Redesigning a minibinder against a Parcubacteria nucleotidyltransferase

The target was a nucleotidyltransferase from the Parcubacteria group.

Target sequence: MSELKNIRWKQRFENFKRAHMQLEIALKEDTEHNPLFRAALIQTFEFLFELSWKTMNDKLEYEGFALKNPRDVILQALQSEYISDGKAWIGALEMRNALSHMYDEQISIKAEKMIRVEYSPLFKNLYEYLENSI

Starting minibinder: SVREELEKYARKVKEALSKKEDDKAVKHFKKLGEILIEAVDEGFPPMLLINLGQAYFNLIKKANKKVYEEVKGDFERVVEILRRM

The two are predicted to dock like this:
Amino acid sequence: MSELKNIRWKQRFENFKRAHMQLEIALKEDTEHNPLFRAALIQTFEFLFELSWKTMNDKLEYEGFALKNPRDVILQALQSEYISDGKAWIGALEMRNALSHMYDEQISIKAEKMIRVEYSPLFKNLYEYLENSI
Amino acid sequence: SVREELEKYARKVKEALSKKEDDKAVKHFKKLGEILIEAVDEGFPPMLLINLGQAYFNLIKKANKKVYEEVKGDFERVVEILRRM
């Protein structure tokens, strides 16, 4: 396992930590009724989700895996016990894909609720796992 | 209040985009940028204000490339102002 790969996932994890802080800040605002704060929450979720699977992929590459897409990374991260609740993580992937394709007010309203209730705990748990792995 | 003004102009931008009223979308987004700058005086952290503006700038990019290109320069200036505060 190369020292460069060990450094790479830790550097991406620093970006993950900053994005996670941004998500927590956004969750303190009225994202349900204020469309500006809702849009910011959704953008932060999209960015944090991307950093999540890429950080996990970097760490898996350090451990000898070669994976090509976020679904395979999530499935291997489950087997490697980086994460639990595979259904919620795949749901987050599907939501991120739906949000990135085109603007849709109804998807945005649903996403706000799912981010607040289901997806925010996923990122918190991953943060704690990765922080303990440094 | 500044929160009320932010909500008002966020809704105006979304409405103009939905109705494909490009000139109104440009006008309202530029006004939103002015309100974002003013919000520093009301205690909003500049980092949060940049994130709010960036979210709507990206929403515009997804919805209407012409409006996006017309507001891009103004928004870059708004971000630069907020970073110095």
């Amino acid at each position: 396992m190369s020292e460069l790969k060990n450094i790479r996932w830790k550097q991406r994890f620093e970006n993950f930590k900053r994005a996670h802080m941004q998500l927590e800040i956004a969750l303190k605002e009225d994202t349900e009724h204020n469309p500006l704060f809702r849009a910011a929450l959704i953008q932060t979720f999209e960015f944090l989700f991307e950093l999540s699977w890429k950080t996990m992929n970097d760490k898996l590459e350090y451990e000898g895996f070669a994976l090509k897409n976020p679904r395979d990374v999530i499935l291997q991260a489950l087997q490697s016990e980086y994460i639990s609740d595979g259904k919620a993580w795949i749901g987050a992937l599907e939501m991120r894909n739906a949000l990135s394709h085109m603007y849709d007010e109804q998807i945005s309203i649903k996403a706000e609720k799912m981010i607040r209730v289901e997806y925010s705990p996923l990122f918190k748990n991953l943060y704690e796992y990765l922080e303990n792995s440094i | 209040s500044v929160r009320e003004e932010l909500e008002k102009y966020a809704r105006k931008v979304k409405e103009a985009l939905s109705k494909k009223e490009d000139d109104k979308a440009v006008k309202h987004f530029k006004k939103l940028g002015e309100i974002l700058i003013e919000a520093v005086d009301e205690g909003f952290p500049p980092m949060l204000l940049i994130n709010l503006g960036q979210a709507y700038f990206n929403l515009i990019k997804k919805a209407n490339k012409k409006v996006y290109e017309e507001v891009k320069g103004d928004f870059e200036r708004v971000v630069e102002i907020l970073r110095r505060m």

All structures and binding outcomes described here were computed, not measured.

The first trial made the substitution Lys14Glu in the binder's first helix. Lys14 had hydrogen bonded to target Tyr103 and paired with target Glu105, but lay near the positive charge of target Arg38. The prediction placed Lys14Glu above the starting design. Glu14 kept the hydrogen bond and formed a salt bridge with Arg38, which apparently outweighed having Glu105 nearby. This variant became the template, the best design so far, on which further substitutions were made.

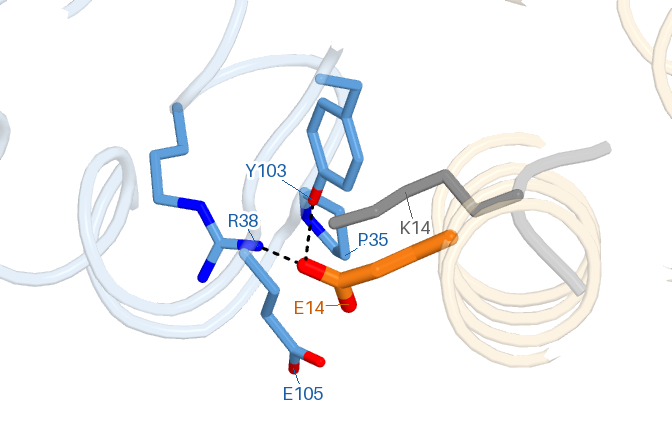
Lys14Glu beside target Pro35, Arg38, Tyr103 and Glu105, with the old side chain gray, the new one orange and target residues blue. Only one of the repeated predictions is pictured each time, with dashes for its possible hydrogen bonds; only those that persist from model to model count as bonds in the text.

Glu14Tyr+Met47Ser replaced that glutamate along with a third-helix methionine resting on target Ile25. With this pair, binding was predicted to weaken. Tyr14 lay against target Pro35, Tyr103 and Glu105 without the salt bridge or hydrogen bond, and Ser47 found no steady partner. Either loss could have been responsible.

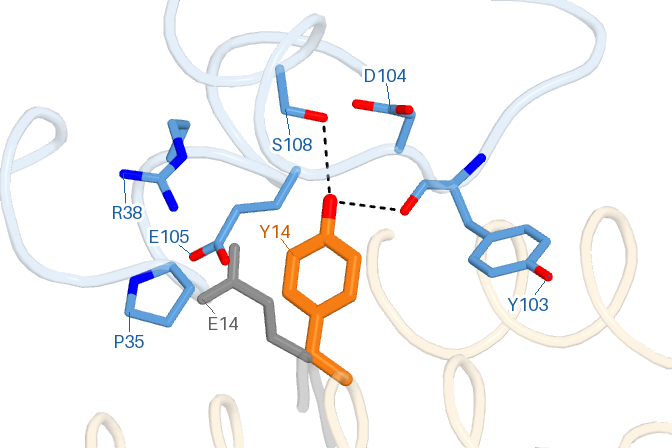
Glu14Tyr among target Pro35, Arg38, Tyr103 and Glu105.

Next came Glu7Asp+Ala55Ser. Glu7, in the first helix, had touched target Asn34, while Ala55, in the third, sat against target Ala39 and Ala40. The computed verdict was a large impairment, and the binder could not be placed reliably. A shorter reach at position 7 or a hydroxyl on a nonpolar patch might have been the cause.

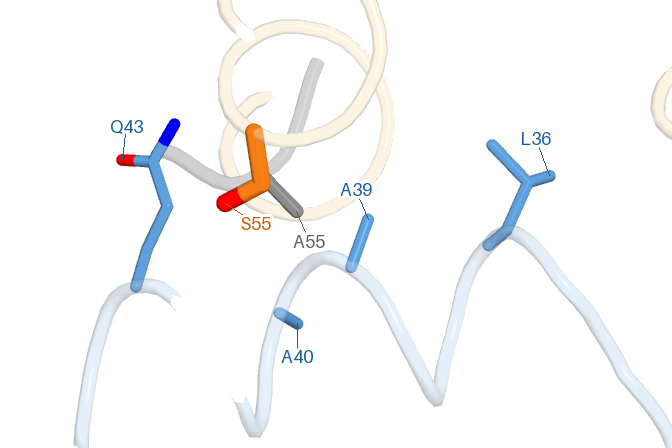
Ala55Ser with target Leu36, Ala39, Ala40 and Gln43.

Leu52Ala trimmed a third-helix leucine that lay against target Leu36 and Phe37. Modelling put it far below the template. No dependable bound arrangement emerged, suggesting that this version of the binder relied on the leucine's hydrophobic contact.

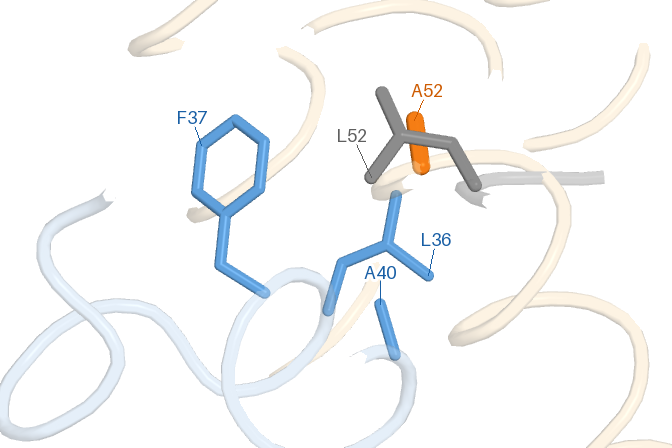
Leu52Ala overlaid on the template's pose, beside target Leu36, Phe37 and Ala40.

Glu14Lys+Gln54Leu restored the original lysine in place of target Arg38's partner, and replaced a third-helix glutamine that hydrogen bonded to target Gln22 and touched target Gln43. Binding was expected to suffer badly. The binder shifted on the target, leaving Lys14 without a steady contact and Leu54 touching only Gln43. The result agreed with the earlier preference for glutamate, though the missing bond to Gln22 may also have mattered.

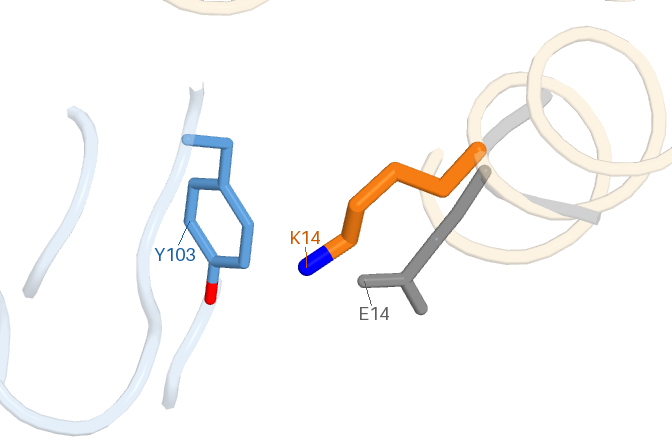
Glu14Lys near target Tyr103, with the old binder overlaid on the new pose.

Leu6Ala+Ala55Ile shrank a first-helix residue touching target Leu36 and enlarged the one facing target Ala39 and Ala40. The predicted verdict was a severe loss, with no trustworthy complex to inspect. Uncovering Leu36 and crowding the helix face with a beta-branched side chain were both plausible causes.

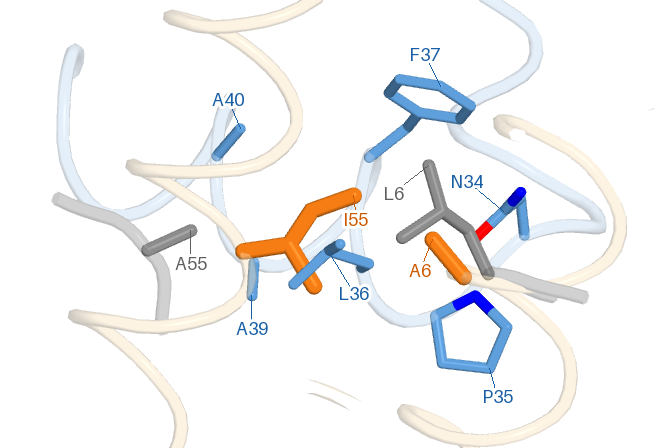
Leu6Ala+Ala55Ile overlaid on the template's pose, with target Leu36, Phe37, Ala39 and Ala40.

Leu48Glu+Ala55Lys put charges at two third-helix positions. Leu48 had leaned on target Glu29 and Phe37, and Ala55 on the two target alanines. The calculation ranked the pair far below the template and left its binding position uncertain. Glu48 may have repelled Glu29, or Lys55 may have been costly to bury against a nonpolar surface.

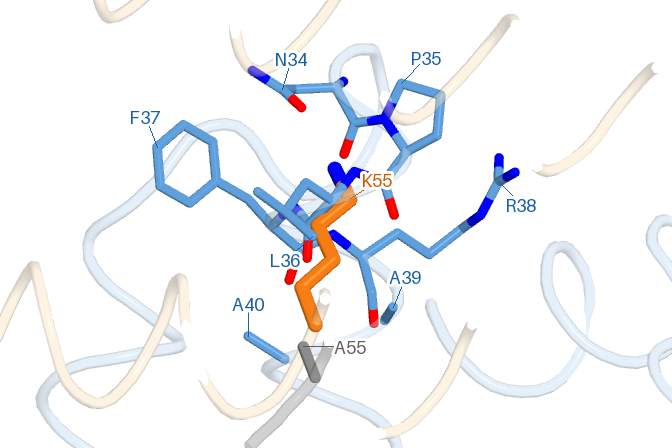
Ala55Lys overlaid on the template's pose, along target Asn34 through Ala40.

Leu52Ala+Val78Thr again shortened the leucine on target Leu36 and Phe37, this time also changing a fourth-helix valine with no lasting target contact. Binding was predicted to improve, and the pair joined Lys14Glu in the template. Ala52 still touched Leu36, while binder Phe44, in a loop, gained contact with target Glu29 and Phe37, perhaps filling in for the leucine. Binder Glu14 lost its salt bridge to target Arg38. Since Leu52Ala alone had fared so poorly, Val78Thr made the difference, but Thr78 had no steady target contact to explain how.

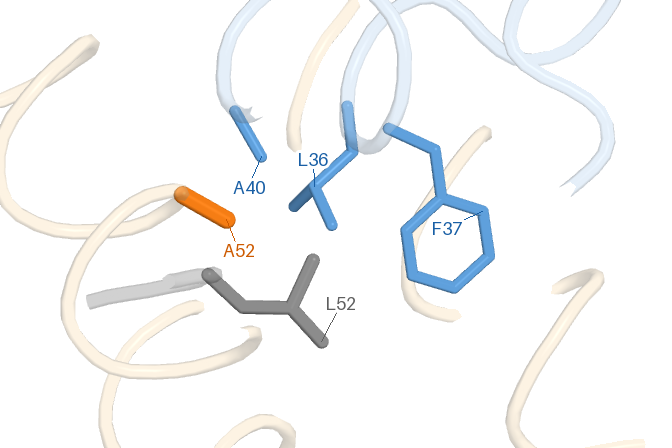
Leu52Ala facing target Leu36, Phe37 and Ala40.

Glu14Gly removed a side chain that now only hydrogen bonded to target Tyr103. The computed verdict was essentially no change, and the template kept Glu14. Gly14 made no stable contact, while binder Leu48 and Ala55 picked up target Ile25 and Gln43, respectively. Without its salt bridge, the glutamate seemed to contribute little.

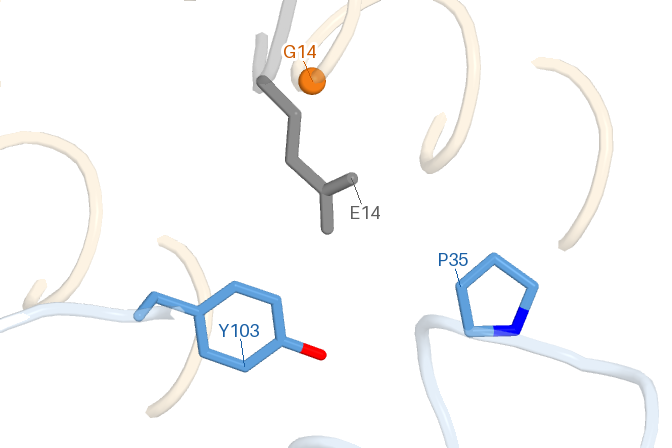
Glu14Gly beside target Pro35 and Tyr103.

Glu14Tyr+Asn51Glu changed the same residue together with a third-helix asparagine that hydrogen bonded to target Gln22. The prediction placed this variant below the template. Tyr14 rested on target Tyr103, Glu51 bonded to target Thr44 instead of Gln22, and binder Lys62 lost its hydrogen bond to the backbone of target Ser100. The rearranged polar contacts may have been a poorer set, but neither substitution could be singled out.

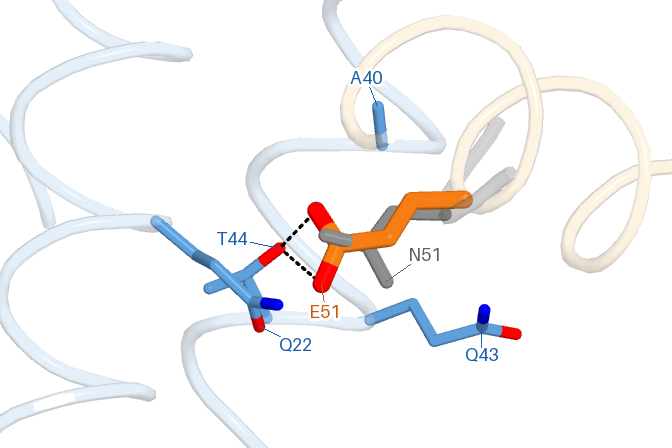
Asn51Glu among target Gln22, Ala40, Gln43 and Thr44.

Ala52Leu returned leucine to the position where alanine touched target Leu36, leaving binder Thr78 in place. Binding was expected to be greatly compromised. Leu52 reached both Leu36 and Phe37 on the target again, but binder Leu32, Phe44 and Leu48 lost their respective contacts with target Leu36, Glu29 and Ala26. The larger residue may have held its neighbors away. Evidently the preferred size depended on the rest of the binder: leucine with Val78, alanine with Thr78.

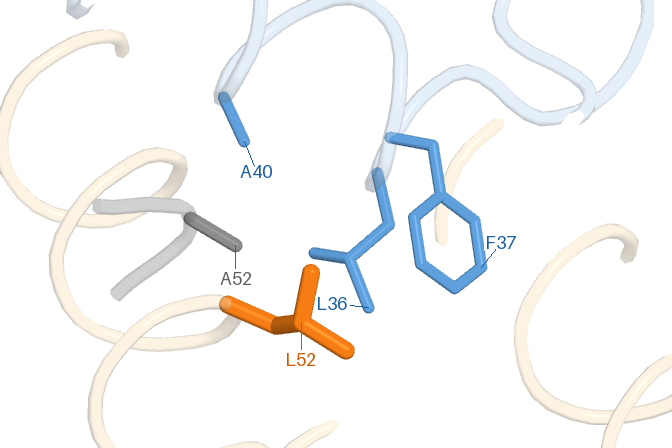
Ala52Leu facing target Leu36, Phe37 and Ala40.

Ala10Tyr+Asn58Gln enlarged a first-helix alanine on target Leu36 and lengthened a third-helix asparagine that hydrogen bonded to target Gln43. The modelled verdict was a large impairment. Tyr10 met target Pro35 and bonded to target Tyr103 but no longer touched Leu36, while Gln58 only grazed Gln43. Binder Asn51 also lost its bond to target Gln22. The tyrosine's new contacts apparently could not offset these losses.

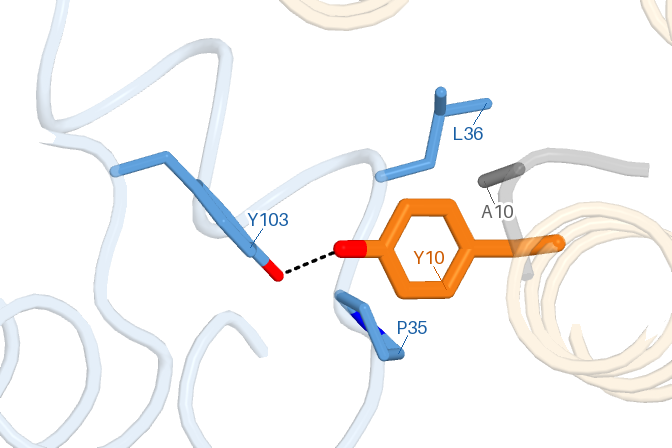
Ala10Tyr with target Pro35, Leu36 and Tyr103.

Arg3Leu+Leu6Phe altered the start of the first helix, where Arg3 formed a salt bridge with target Glu29 and Leu6 touched target Leu36. Modelling put the pair far below the template and gave no credible placement. Losing the charge pair or forcing a ring against Leu36 could each have contributed.

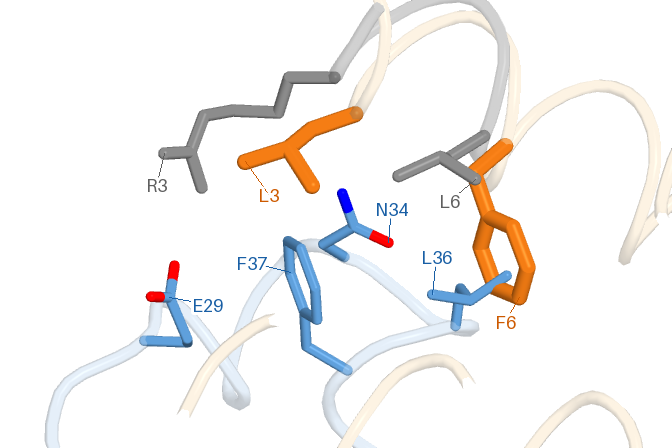
Arg3Leu+Leu6Phe overlaid on the template's pose, with target Glu29, Asn34, Leu36 and Phe37.

Arg3Leu+Arg11Phe removed the same salt bridge along with another first-helix arginine, which lay on target Pro35 and paired with target Glu105. Binding was predicted to fall sharply, again without a well-defined complex. Two such results sharing Arg3Leu suggested that Arg3 mattered, although it was never changed alone.

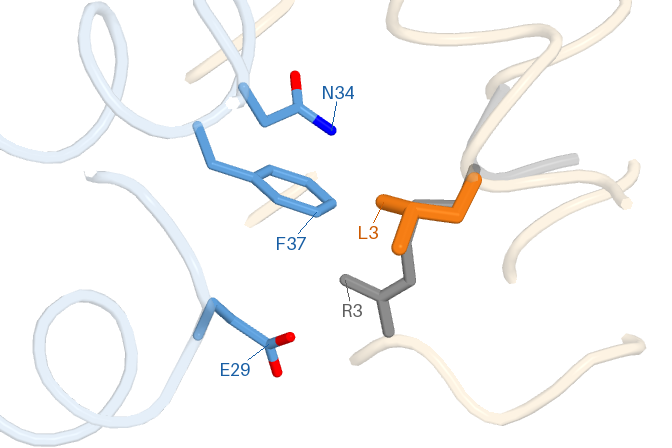
Arg3Leu near target Glu29, Asn34 and Phe37.

Ala55Phe+Leu59Lys changed two residues a turn apart on the third helix. Ala55 had touched target Ala39, and Leu59 target Tyr103. The computed verdict was a large improvement, and both substitutions entered the template. Phe55 spanned target Ala39, Ile42 and Tyr103, while Lys59 stayed against Tyr103 and hydrogen bonded to the backbone of target Leu99 and His101. Binder Leu17 also reached Tyr103, and binder Glu14 regained its salt bridge with target Arg38. The ring probably covered hydrophobic surface beyond alanine's reach, and lysine offered both a nonpolar stem and an amine for backbone carbonyls. Their separate shares remained unknown.

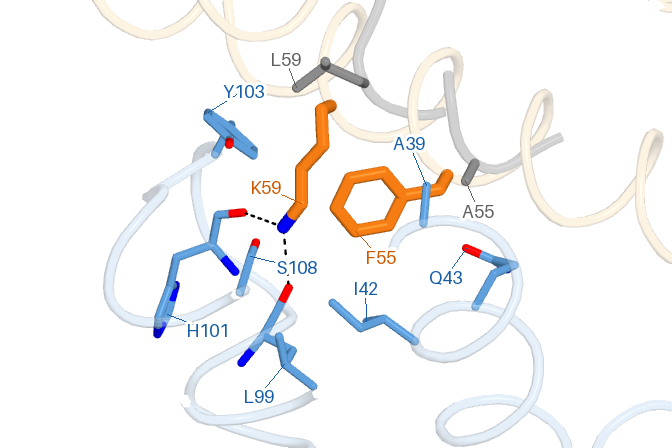
Ala55Phe+Leu59Lys with target Ala39, Ile42, Leu99, His101 and Tyr103.

Leu17Asp+Phe55Asp put aspartates in place of that ring and the first-helix leucine, both of which touched target Tyr103. The prediction ranked the variant far below the template. Asp17 had no steady partner, and Asp55 held on to only target Ala39 while approaching the like charge of target Glu46. The backbone bonds made by binder Lys59 disappeared too. Stripping the nonpolar cover from Tyr103 likely loosened this whole region.

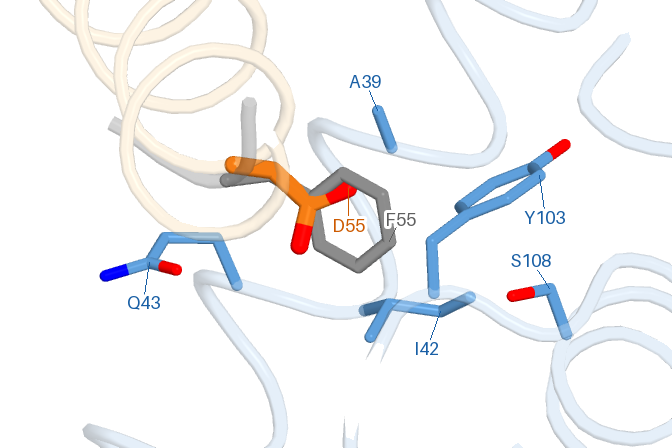
Phe55Asp among target Ala39, Ile42, Gln43 and Tyr103.

Lys20Arg+Leu48Lys changed a loop lysine that just brushed target Met102 and a leucine nestled among target Ala26, Glu29, Phe37 and Ala40. Binding was expected to weaken. Arg20 settled against Met102, and Lys48 kept Phe37 and formed a salt bridge with Glu29, but binder Arg3 lost its contacts with both. The new charge pair seemed merely to displace an existing one, at the cost of some of the leucine's packing.

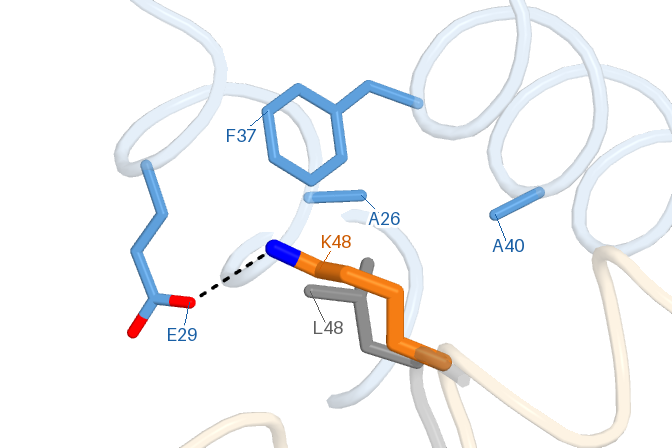
Leu48Lys among target Ala26, Glu29, Phe37 and Ala40.

The best design overall carried Lys14Glu+Leu52Ala+Ala55Phe+Leu59Lys+Val78Thr. It was predicted to bind far better than the starting minibinder, with a confidently modelled interface.

Final sequence: SVREELEKYARKVEEALSKKEDDKAVKHFKKLGEILIEAVDEGFPPMLLINAGQFYFNKIKKANKKVYEEVKGDFERTVEILRRM

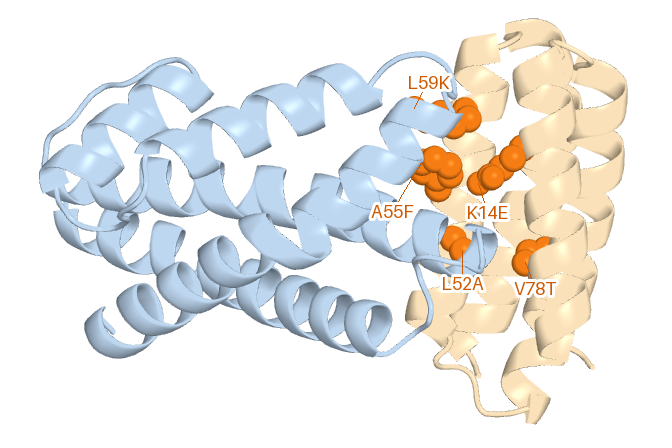
The final complex, with the target pale blue, the binder pale orange and side chains that differ from the start as orange spheres.

Taken together, the predictions favored a binder that covered two largely nonpolar areas of the target. Around target Leu36 and Phe37, that meant hydrophobic residues at binder positions 6, 44 and 48, with small alanines at 10 and 52, the latter only in the company of Thr78. Around target Ala39, Ile42 and Tyr103, the favored combination was an aromatic ring at binder position 55 and a lysine at 59 that reached the target backbone, supported by binder Leu17.

Polar contacts completed the favored interface: binder Arg3 opposite target Glu29, binder Glu14 where it could reach target Arg38, and binder Asn51 hydrogen bonding to target Gln22 and Thr44. The predictions disfavored variants with a charge at binder position 48 or 55, serine or isoleucine at 55, a bulky ring at 6 or 10, or nonpolar replacements for the first-helix arginines. These warnings came from paired substitutions, so they applied more firmly to the combinations than to any single residue.